Designing an antibody Fv against ATP synthase subunit F from Anaerococcus

The surface this antibody covers on subunit F of Anaerococcus ATP synthase consists of a leucine-rich helix, the glycine-containing turn that follows it, and neighboring strands and loops with many nonpolar side chains. All structures here are modeled, so read every effect on binding as a prediction and not a measurement.

Target sequence: MKAKIITNDMSLLLGFRLGGIEGVIVEKENEISENFQKLAKEKDLALIIFSKFCYEKIKKEVEDYRVDNATPLVVVLD

Starting antibody: VH: QITLKESGPTLVKPTQTLTLTCTFSGFSLGTDVLIVSWIRQPPGKALEWLASILVNDFKFYNPSLKSRLTVTKDTSKNQVVLTMTNMDPVDTATYYCARFGYDKKLYWGQGTLVTVSS VL: DIQMTQSPSSLSTSVGDRVTITCRASQDIKYYLAWYQQKPGKAPKLLIYDASNLQSGVASRFSGSGSGTDFTFTISSLQPEDVATYFCQQFYYSPRTFGQGTKLEIK

Backbone model:
Amino acid sequence: MKAKIITNDMSLLLGFRLGGIEGVIVEKENEISENFQKLAKEKDLALIIFSKFCYEKIKKEVEDYRVDNATPLVVVLD
Amino acid sequence: QITLKESGPTLVKPTQTLTLTCTFSGFSLGTDVLIVSWIRQPPGKALEWLASILVNDFKFYNPSLKSRLTVTKDTSKNQVVLTMTNMDPVDTATYYCARFGYDKKLYWGQGTLVTVSS
Amino acid sequence: DIQMTQSPSSLSTSVGDRVTITCRASQDIKYYLAWYQQKPGKAPKLLIYDASNLQSGVASRFSGSGSGTDFTFTISSLQPEDVATYFCQQFYYSPRTFGQGTKLEIK
Repeated sequence: MKAKIITNDMSLLLGFRLGGIEGVIVEKENEISENFQKLAKEKDLALIIFSKFCYEKIKKEVEDYRVDNATPLVVVLD
Repeated sequence: QITLKESGPTLVKPTQTLTLTCTFSGFSLGTDVLIVSWIRQPPGKALEWLASILVNDFKFYNPSLKSRLTVTKDTSKNQVVLTMTNMDPVDTATYYCARFGYDKKLYWGQGTLVTVSS
Repeated sequence: DIQMTQSPSSLSTSVGDRVTITCRASQDIKYYLAWYQQKPGKAPKLLIYDASNLQSGVASRFSGSGSGTDFTFTISSLQPEDVATYFCQQFYYSPRTFGQGTKLEIK
């Protein structure tokens, strides 16, 4: 079972990486979308964690994907 | 004041199961914490990451120890618990819990020395 | 697992001296390296993350540099309270691994 974080905030990424969770730093909508699409297709990825900033940039895309796809689960950090 | 305290036995016999509890004060595990990790340090050796548990209860383990480790949390008690089976003298170490929260700060407990000996 | 090798394993020097500790990773870890200070009987304290970024509340005499496989930690002017063991940690590969530590003492 794997999880990944998509965030614009290096402090968040550091905290999660210290706990064994990989992630990416992205800020532009197209980069956030590209990373989400790549991660959503990974076979063994159970969870994507978003910073609030990143999620809000692609919220509709994520919600649309989740209509037809039970995995990965999505957690948005405040 | 945010503090973390590890508690549990200081002496364990080989083959026994170790249960360590990390109790959090000054913040709520249910609302303020993103990830809690367990790390150990054998005497005179490097730190070794053991396990982590996320805000949404997802759990991650060091692959070399995965079959022996279980991490859980109880938000009502403000506690995270580590269980490690089949203890061996090589597992003698100081065990730490560490917390990263929404304040983006990393806090460690003081550690507890666990000795595994006949 | 990624091996993290620190040099030297121990160091004894004088107050006011410049201290340099190196850390070598067995594979390219980019800039994903942290430095910790551990004083006797205390938990480790994060000093530097991402090779060169000083953690909030950490004294400016501490610094880090490097990328790839070779990293350097520096104390510009050693103070008495800096007696500790210093560890590097890589956080690019799973599992996260630590160096063996460098014990710093004052003559």

Numbering runs sequentially along each chain and follows no antibody scheme. Residues marked heavy-chain or light-chain belong to the antibody. Each mutant is made from, and compared with, the best design so far, called the incumbent.

Problem: What does adding a hydroxyl to a CDR-H2 ring do, as in heavy-chain F58Y?

Solution: It is predicted to be neutral, and the starting design stays. Tyrosine lies against target Met1, Ala46, Leu47 and Leu73 just as phenylalanine does, with no apparent gain from the hydroxyl.

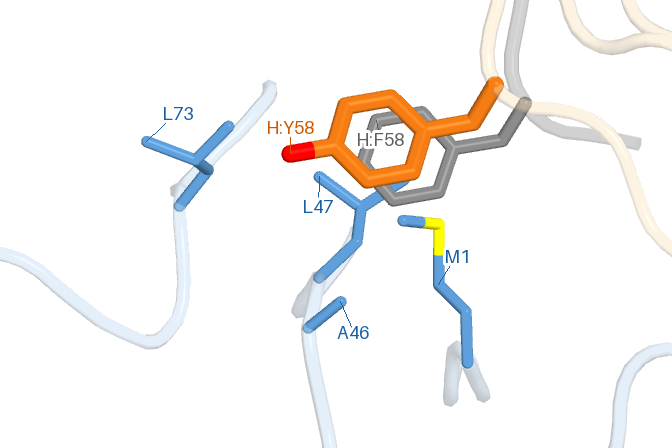
Heavy-chain F58Y near target Met1, Ala46, Leu47 and Leu73, with the old side chain gray, the new one orange and target residues blue. The close-ups each come from a single predicted structure, whose polar contacts are dashed; the text counts only contacts that most of the models share.

Problem: How does light-chain R96Y fare, exchanging a charge for a ring in CDR-L3?

Solution: It ranks higher and becomes the incumbent. Arginine contacts target Gly20, hydrogen-bonds to the Arg17 backbone and forms a salt bridge with Glu22. Tyrosine instead rests against Arg17, to which light-chain Phe91 gains a backbone hydrogen bond. Removing a positive charge beside that target arginine may outweigh the lost salt bridge.

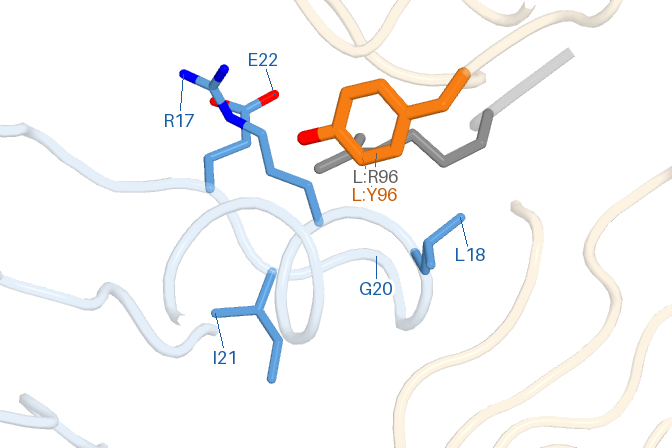
Light-chain R96Y with target Arg17, Gly20 and Glu22.

Problem: What follows when heavy-chain F60V shrinks a nonpolar side chain in CDR-H2?

Solution: The mutation is predicted to improve binding and is carried forward. Phenylalanine reaches target Lys2, Ala3 and Ile21, while valine keeps only Ile21. Heavy-chain Phe58 takes over Lys2 and Ala3 and leaves target Leu73, suggesting that the two rings compete for space when both are present.

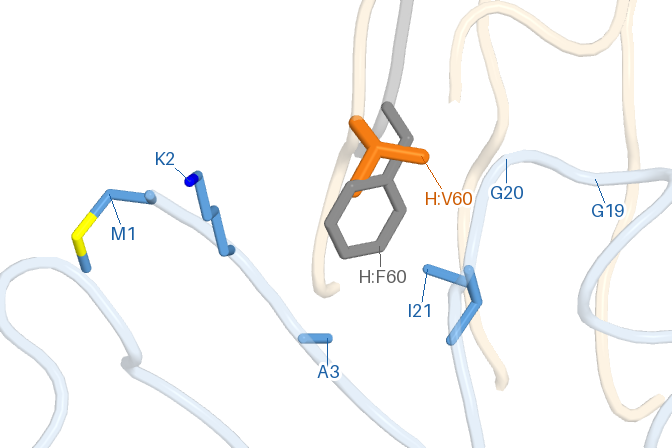
Heavy-chain F60V with target Lys2, Ala3 and Ile21.

Problem: Does heavy-chain L106R, which adds a charge to CDR-H3, change the ranking?

Solution: The mutant ranks about level, so the incumbent stays. Leucine only grazes target Leu18. Arginine makes fuller contact and hydrogen-bonds to the target's Gly15 backbone, but the cost of partly burying a charge may cancel that gain.

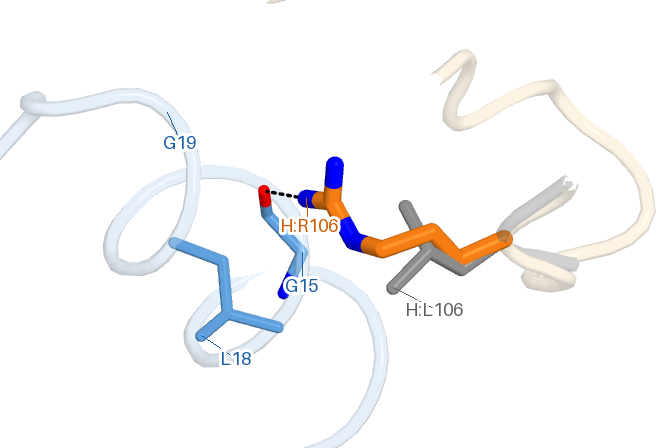
Heavy-chain L106R with target Gly15 and Leu18.

Problem: What happens when heavy-chain F58Q puts an amide in place of the CDR-H2 ring?

Solution: The calculation disfavors it. Phenylalanine spans target Met1, Lys2, Ala3, Ala46 and Leu47. Glutamine keeps only Met1 and Lys2, hydrogen-bonding to their backbone, and contacts shift elsewhere in both antibody chains. The new bonds apparently do not compensate for the altered fit.

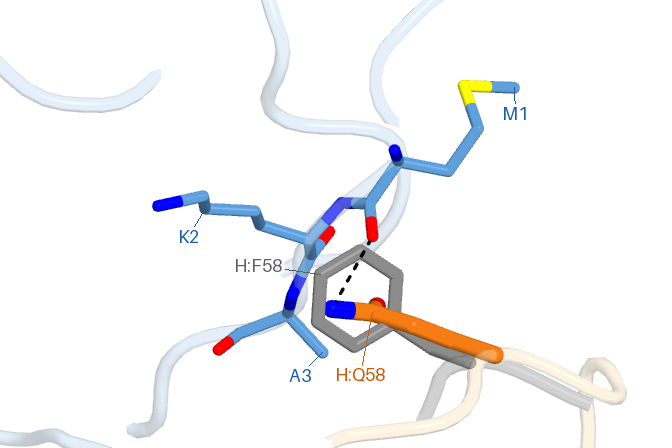
Heavy-chain F58Q with target Met1, Lys2 and Ala3, the old antibody laid onto the new pose.

Problem: What does lengthening a polar CDR-H2 side chain through heavy-chain S52Q do?

Solution: It is predicted to impair binding severely. Serine sits against target Gly19 at the end of the helix and hydrogen-bonds to its backbone. The mutant cannot be placed reliably on the target, so crowding at this close approach is only an inference.

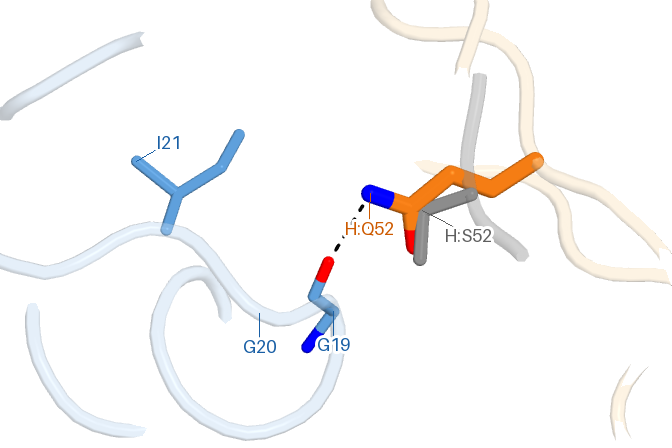
Heavy-chain S52Q with target Gly19, Gly20 and Ile21.

Problem: How does an arginine in CDR-L1, light-chain Y32R, compare with the incumbent?

Solution: The two perform alike in silico, and tyrosine stays. It lightly brushes target Leu13 and Arg17, whereas arginine forms a salt bridge with Glu22 but also approaches the like charge of Arg17. Light-chain Phe91 loses its hydrogen bond to Arg17, and light-chain Tyr96 shifts to Glu22. Gains and losses plausibly balance.

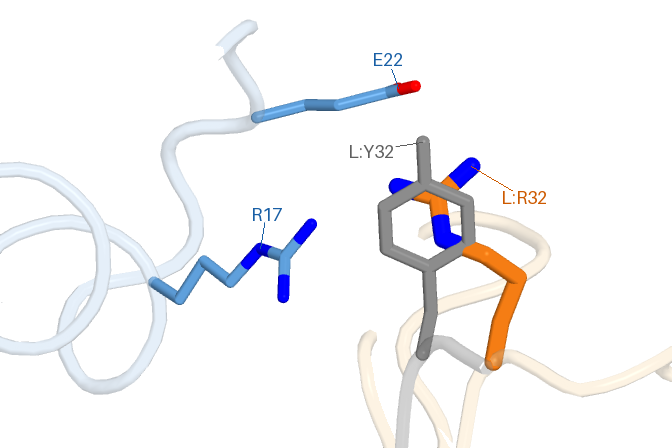
Light-chain Y32R with target Arg17 and Glu22, the old antibody laid onto the new pose.

Problem: What does heavy-chain F58Y do now that the incumbent carries heavy-chain Val60 and light-chain Tyr96?

Solution: This time it ranks lower. Tyrosine hydrogen-bonds to the backbone of target Met1 and still touches Met1 and Lys2, but gives up Ala3, Ala46 and Leu47. Satisfying the hydroxyl may draw the ring off that patch. A mutation's effect can depend on the residues around it.

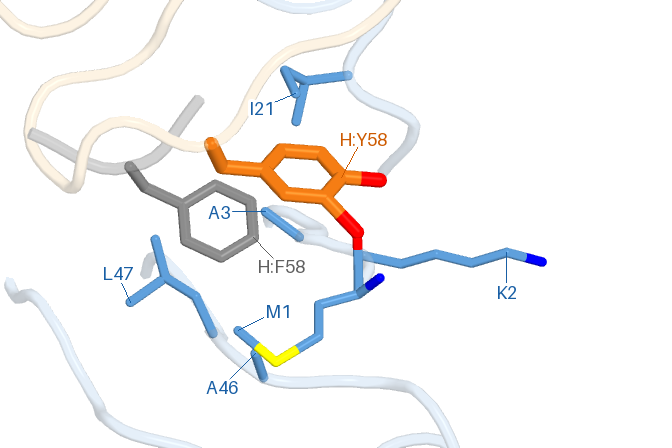
Heavy-chain F58Y with target Met1, Lys2, Ala3, Ala46 and Leu47.

Problem: How does the shorter amide, asparagine, fare in CDR-H2 as heavy-chain S52N?

Solution: It is strongly disfavored by the calculation. No trustworthy pose emerges to show what replaces serine's hydrogen bond to target Gly19. Even a modest increase in size seems too much here.

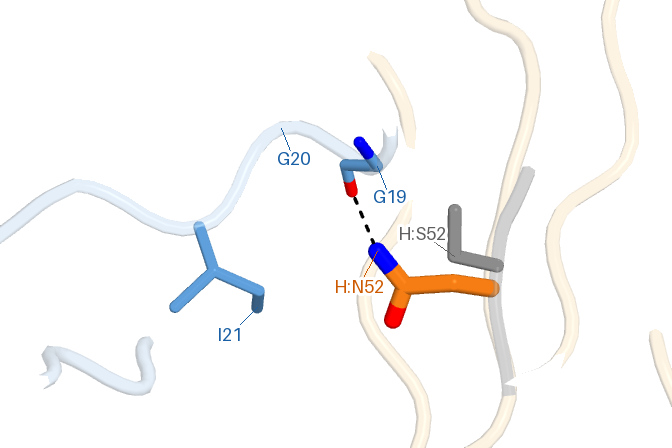
Heavy-chain S52N with target Gly19, Gly20 and Ile21.

Problem: What comes of removing a CDR-L3 ring with light-chain Y92A?

Solution: The mutant underperforms in silico and is set aside. Both tyrosine and alanine make only marginal contact with target Arg17, so the contacts do not explain the loss.

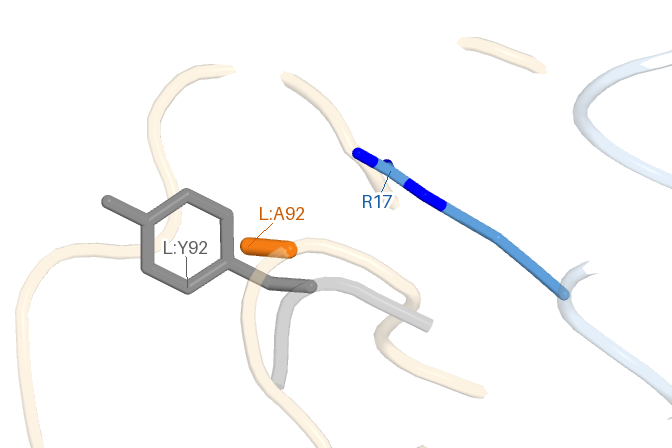
Light-chain Y92A with target Arg17.

Problem: What is the effect of placing an acid in the framework through light-chain Y49E?

Solution: Predicted binding is essentially unchanged, and the incumbent stands. Tyrosine covers target Met10 and Leu14 on the helix. Glutamate keeps Leu14 and exchanges Met10 for a hydrogen bond to Ser11, apparently an even trade.

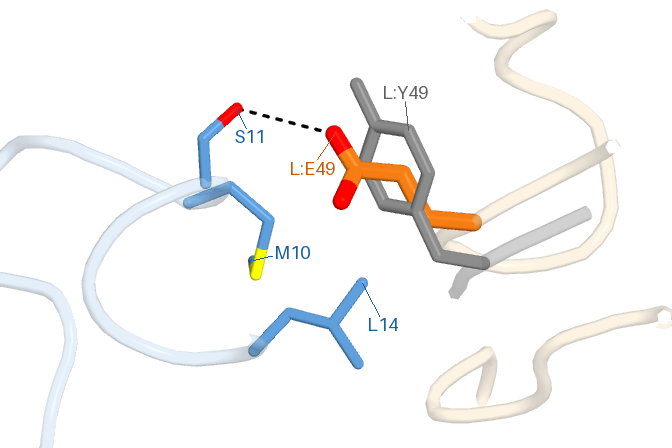
Light-chain Y49E with target Met10, Ser11 and Leu14.

Problem: And what about a flexible, nonpolar side chain there, light-chain Y49M?

Solution: This too is predicted to be neutral and is not kept. Methionine retains target Met10 and Leu14 and adds Ser11, while light-chain Tyr92 and Tyr96 gain hydrogen bonds to target Arg17. Extra contacts need not raise the ranking.

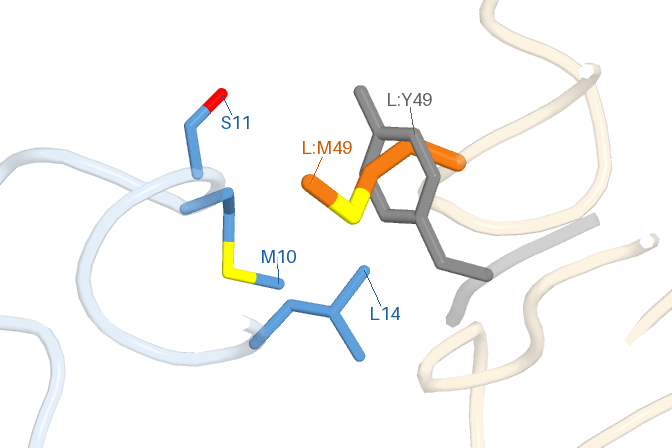
Light-chain Y49M with target Met10, Ser11 and Leu14.

Problem: What happens when CDR-H1 and CDR-L3 change together, in heavy-chain I35V + light-chain Y96P?

Solution: The pair ranks far higher and becomes the incumbent. Isoleucine contacts target Gly19, whereas valine meets Phe16. Tyrosine, by now touching target Arg17 and Gly20, gives way to a proline that keeps only Gly20.

Nearby, light-chain Phe91 gains target Leu18, light-chain Tyr92 makes a backbone hydrogen bond to Arg17, and light-chain Ser94 bonds to the Gly20 backbone. Some contacts disappear, including that of heavy-chain Leu54 with Phe16. Smaller side chains and a stiffer loop may seat CDR-L3 better around the helix end, but neither mutation is tested alone, so neither can claim the credit.

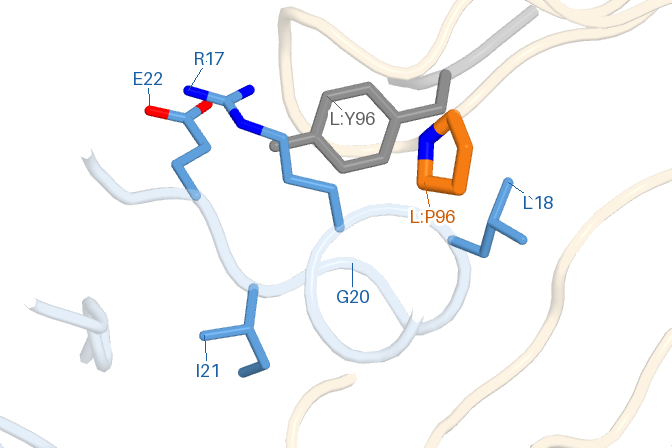
Light-chain Y96P with target Arg17, Leu18, Gly20 and Glu22.

Problem: How does a branched aliphatic side chain serve in CDR-H2, as heavy-chain F58I?

Solution: It is predicted to be strongly deleterious. Isoleucine holds target Leu47 but loses Met1, Lys2, Ala3 and Ala46, and heavy-chain Leu34 parts from target Leu77. Being nonpolar is evidently not enough, and branching near the backbone may fit poorly.

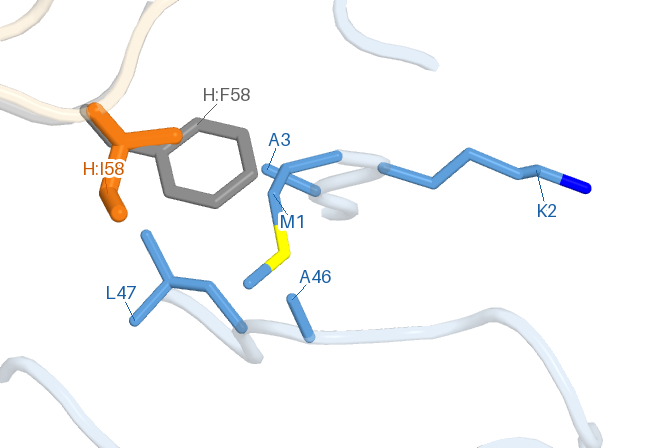
Heavy-chain F58I with target Met1, Lys2, Ala3, Ala46 and Leu47.

Problem: What does deleting a CDR-H2 hydroxyl with heavy-chain S52A do?

Solution: The calculation shows no clear preference, so serine stays. Alanine loses the hydrogen bond to target Gly19 and scarcely reaches that residue. Taken with the glutamine and asparagine mutants, this suggests that small size matters more than the bond.

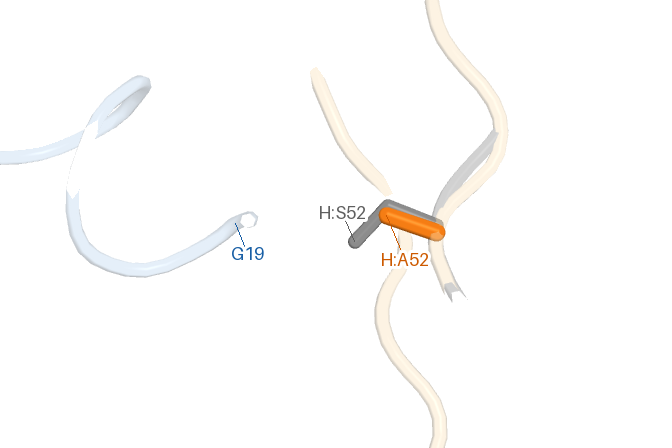
Heavy-chain S52A with target Gly19.

Problem: Does moving a branch point in CDR-H3, through heavy-chain L106I, matter?

Solution: The mutant ranks alongside the incumbent and does not replace it. Both isomers only skim target Leu18, and a new contact between heavy-chain Phe100 and target Phe16 brings no evident advantage.

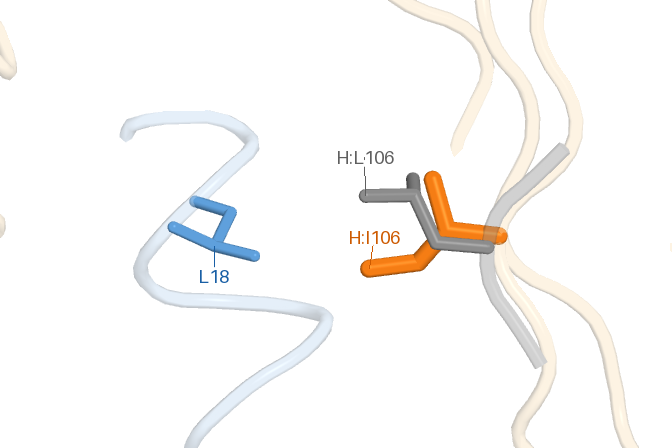
Heavy-chain L106I with target Leu18.

Problem: What follows from exchanging a hydroxyl for an amide in CDR-L3, light-chain S94N?

Solution: It is predicted to impair binding. Asparagine preserves serine's contacts with target Gly20 and Glu22 and its bond to the Gly20 backbone, but the loop's backbone hydrogen bond to Glu22 is lost. The larger side chain may nudge the loop out of position.

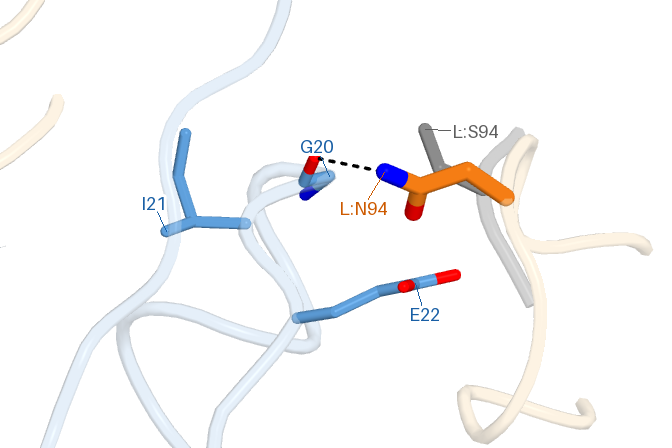
Light-chain S94N with target Gly20, Ile21 and Glu22.

Problem: How does heavy-chain F58S fare, with a small polar residue replacing the CDR-H2 ring?

Solution: It is predicted to be neutral, and phenylalanine stays. Serine touches only target Met1, giving up Lys2, Ala3, Ala46 and Leu47. The contacts do not explain this tolerance, which warns that lost packing alone cannot account for the glutamine, tyrosine and isoleucine results.

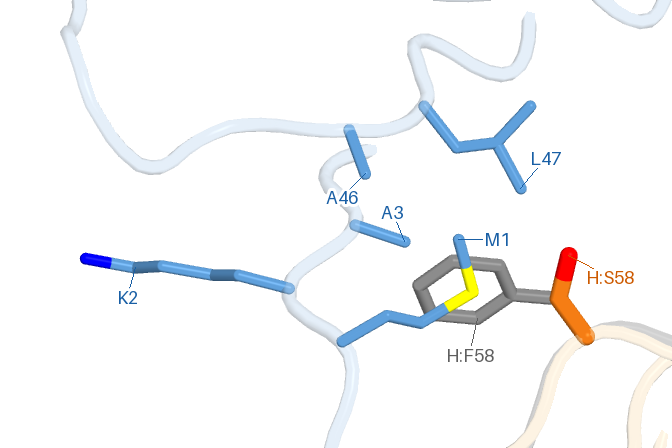
Heavy-chain F58S with target Met1, Lys2, Ala3, Ala46 and Leu47.

The best design overall carries heavy-chain I35V + F60V and light-chain R96P, the last reached by way of tyrosine. It ranks far higher than the start, and its interface is modeled with confidence.

Final antibody: VH: QITLKESGPTLVKPTQTLTLTCTFSGFSLGTDVLVVSWIRQPPGKALEWLASILVNDFKVYNPSLKSRLTVTKDTSKNQVVLTMTNMDPVDTATYYCARFGYDKKLYWGQGTLVTVSS VL: DIQMTQSPSSLSTSVGDRVTITCRASQDIKYYLAWYQQKPGKAPKLLIYDASNLQSGVASRFSGSGSGTDFTFTISSLQPEDVATYFCQQFYYSPPTFGQGTKLEIK

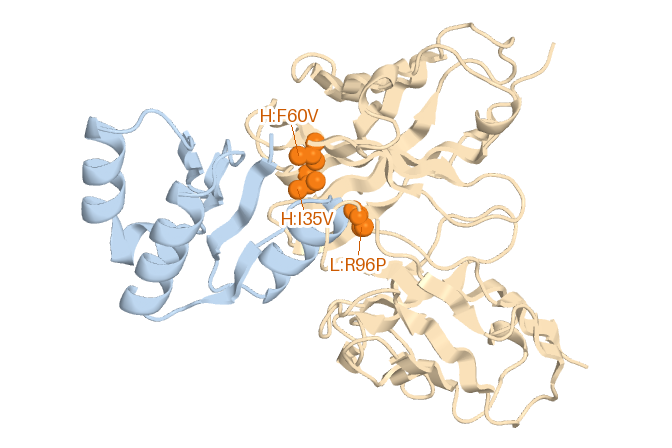
The whole final complex, with the target pale blue, the antibody pale orange and the side chains that differ from the start as orange spheres.

What, then, does this target want from a binder? The predictions favor a close fit around the end of its helix and the following turn, from Arg17 to Glu22. That means serine or alanine at heavy-chain position 52, serine at light-chain position 94, and heavy-chain Val35 together with light-chain Pro96. Light-chain Tyr92 is preferred to alanine, and beside target Ile21, heavy-chain Val60 is preferred to phenylalanine.

Along the helix, the modeled interface uses the rings of light-chain Phe91 and heavy-chain Trp49 and Phe100, with a salt bridge from heavy-chain Lys104 to target Asp9, although no mutant tests these. Heavy-chain Phe58 covers the target's N-terminus and adjacent strand, yet serine does about as well. Light-chain positions 32 and 49 and heavy-chain position 106 tolerate the replacements tried.

The predictions argue most strongly against amide side chains at heavy-chain position 52 and isoleucine at heavy-chain position 58. They also disfavor glutamine or tyrosine at the latter site once heavy-chain Val60 is present, and asparagine at light-chain position 94. On this surface they tend to favor compact side chains that fit over additional hydrogen bonds or charges.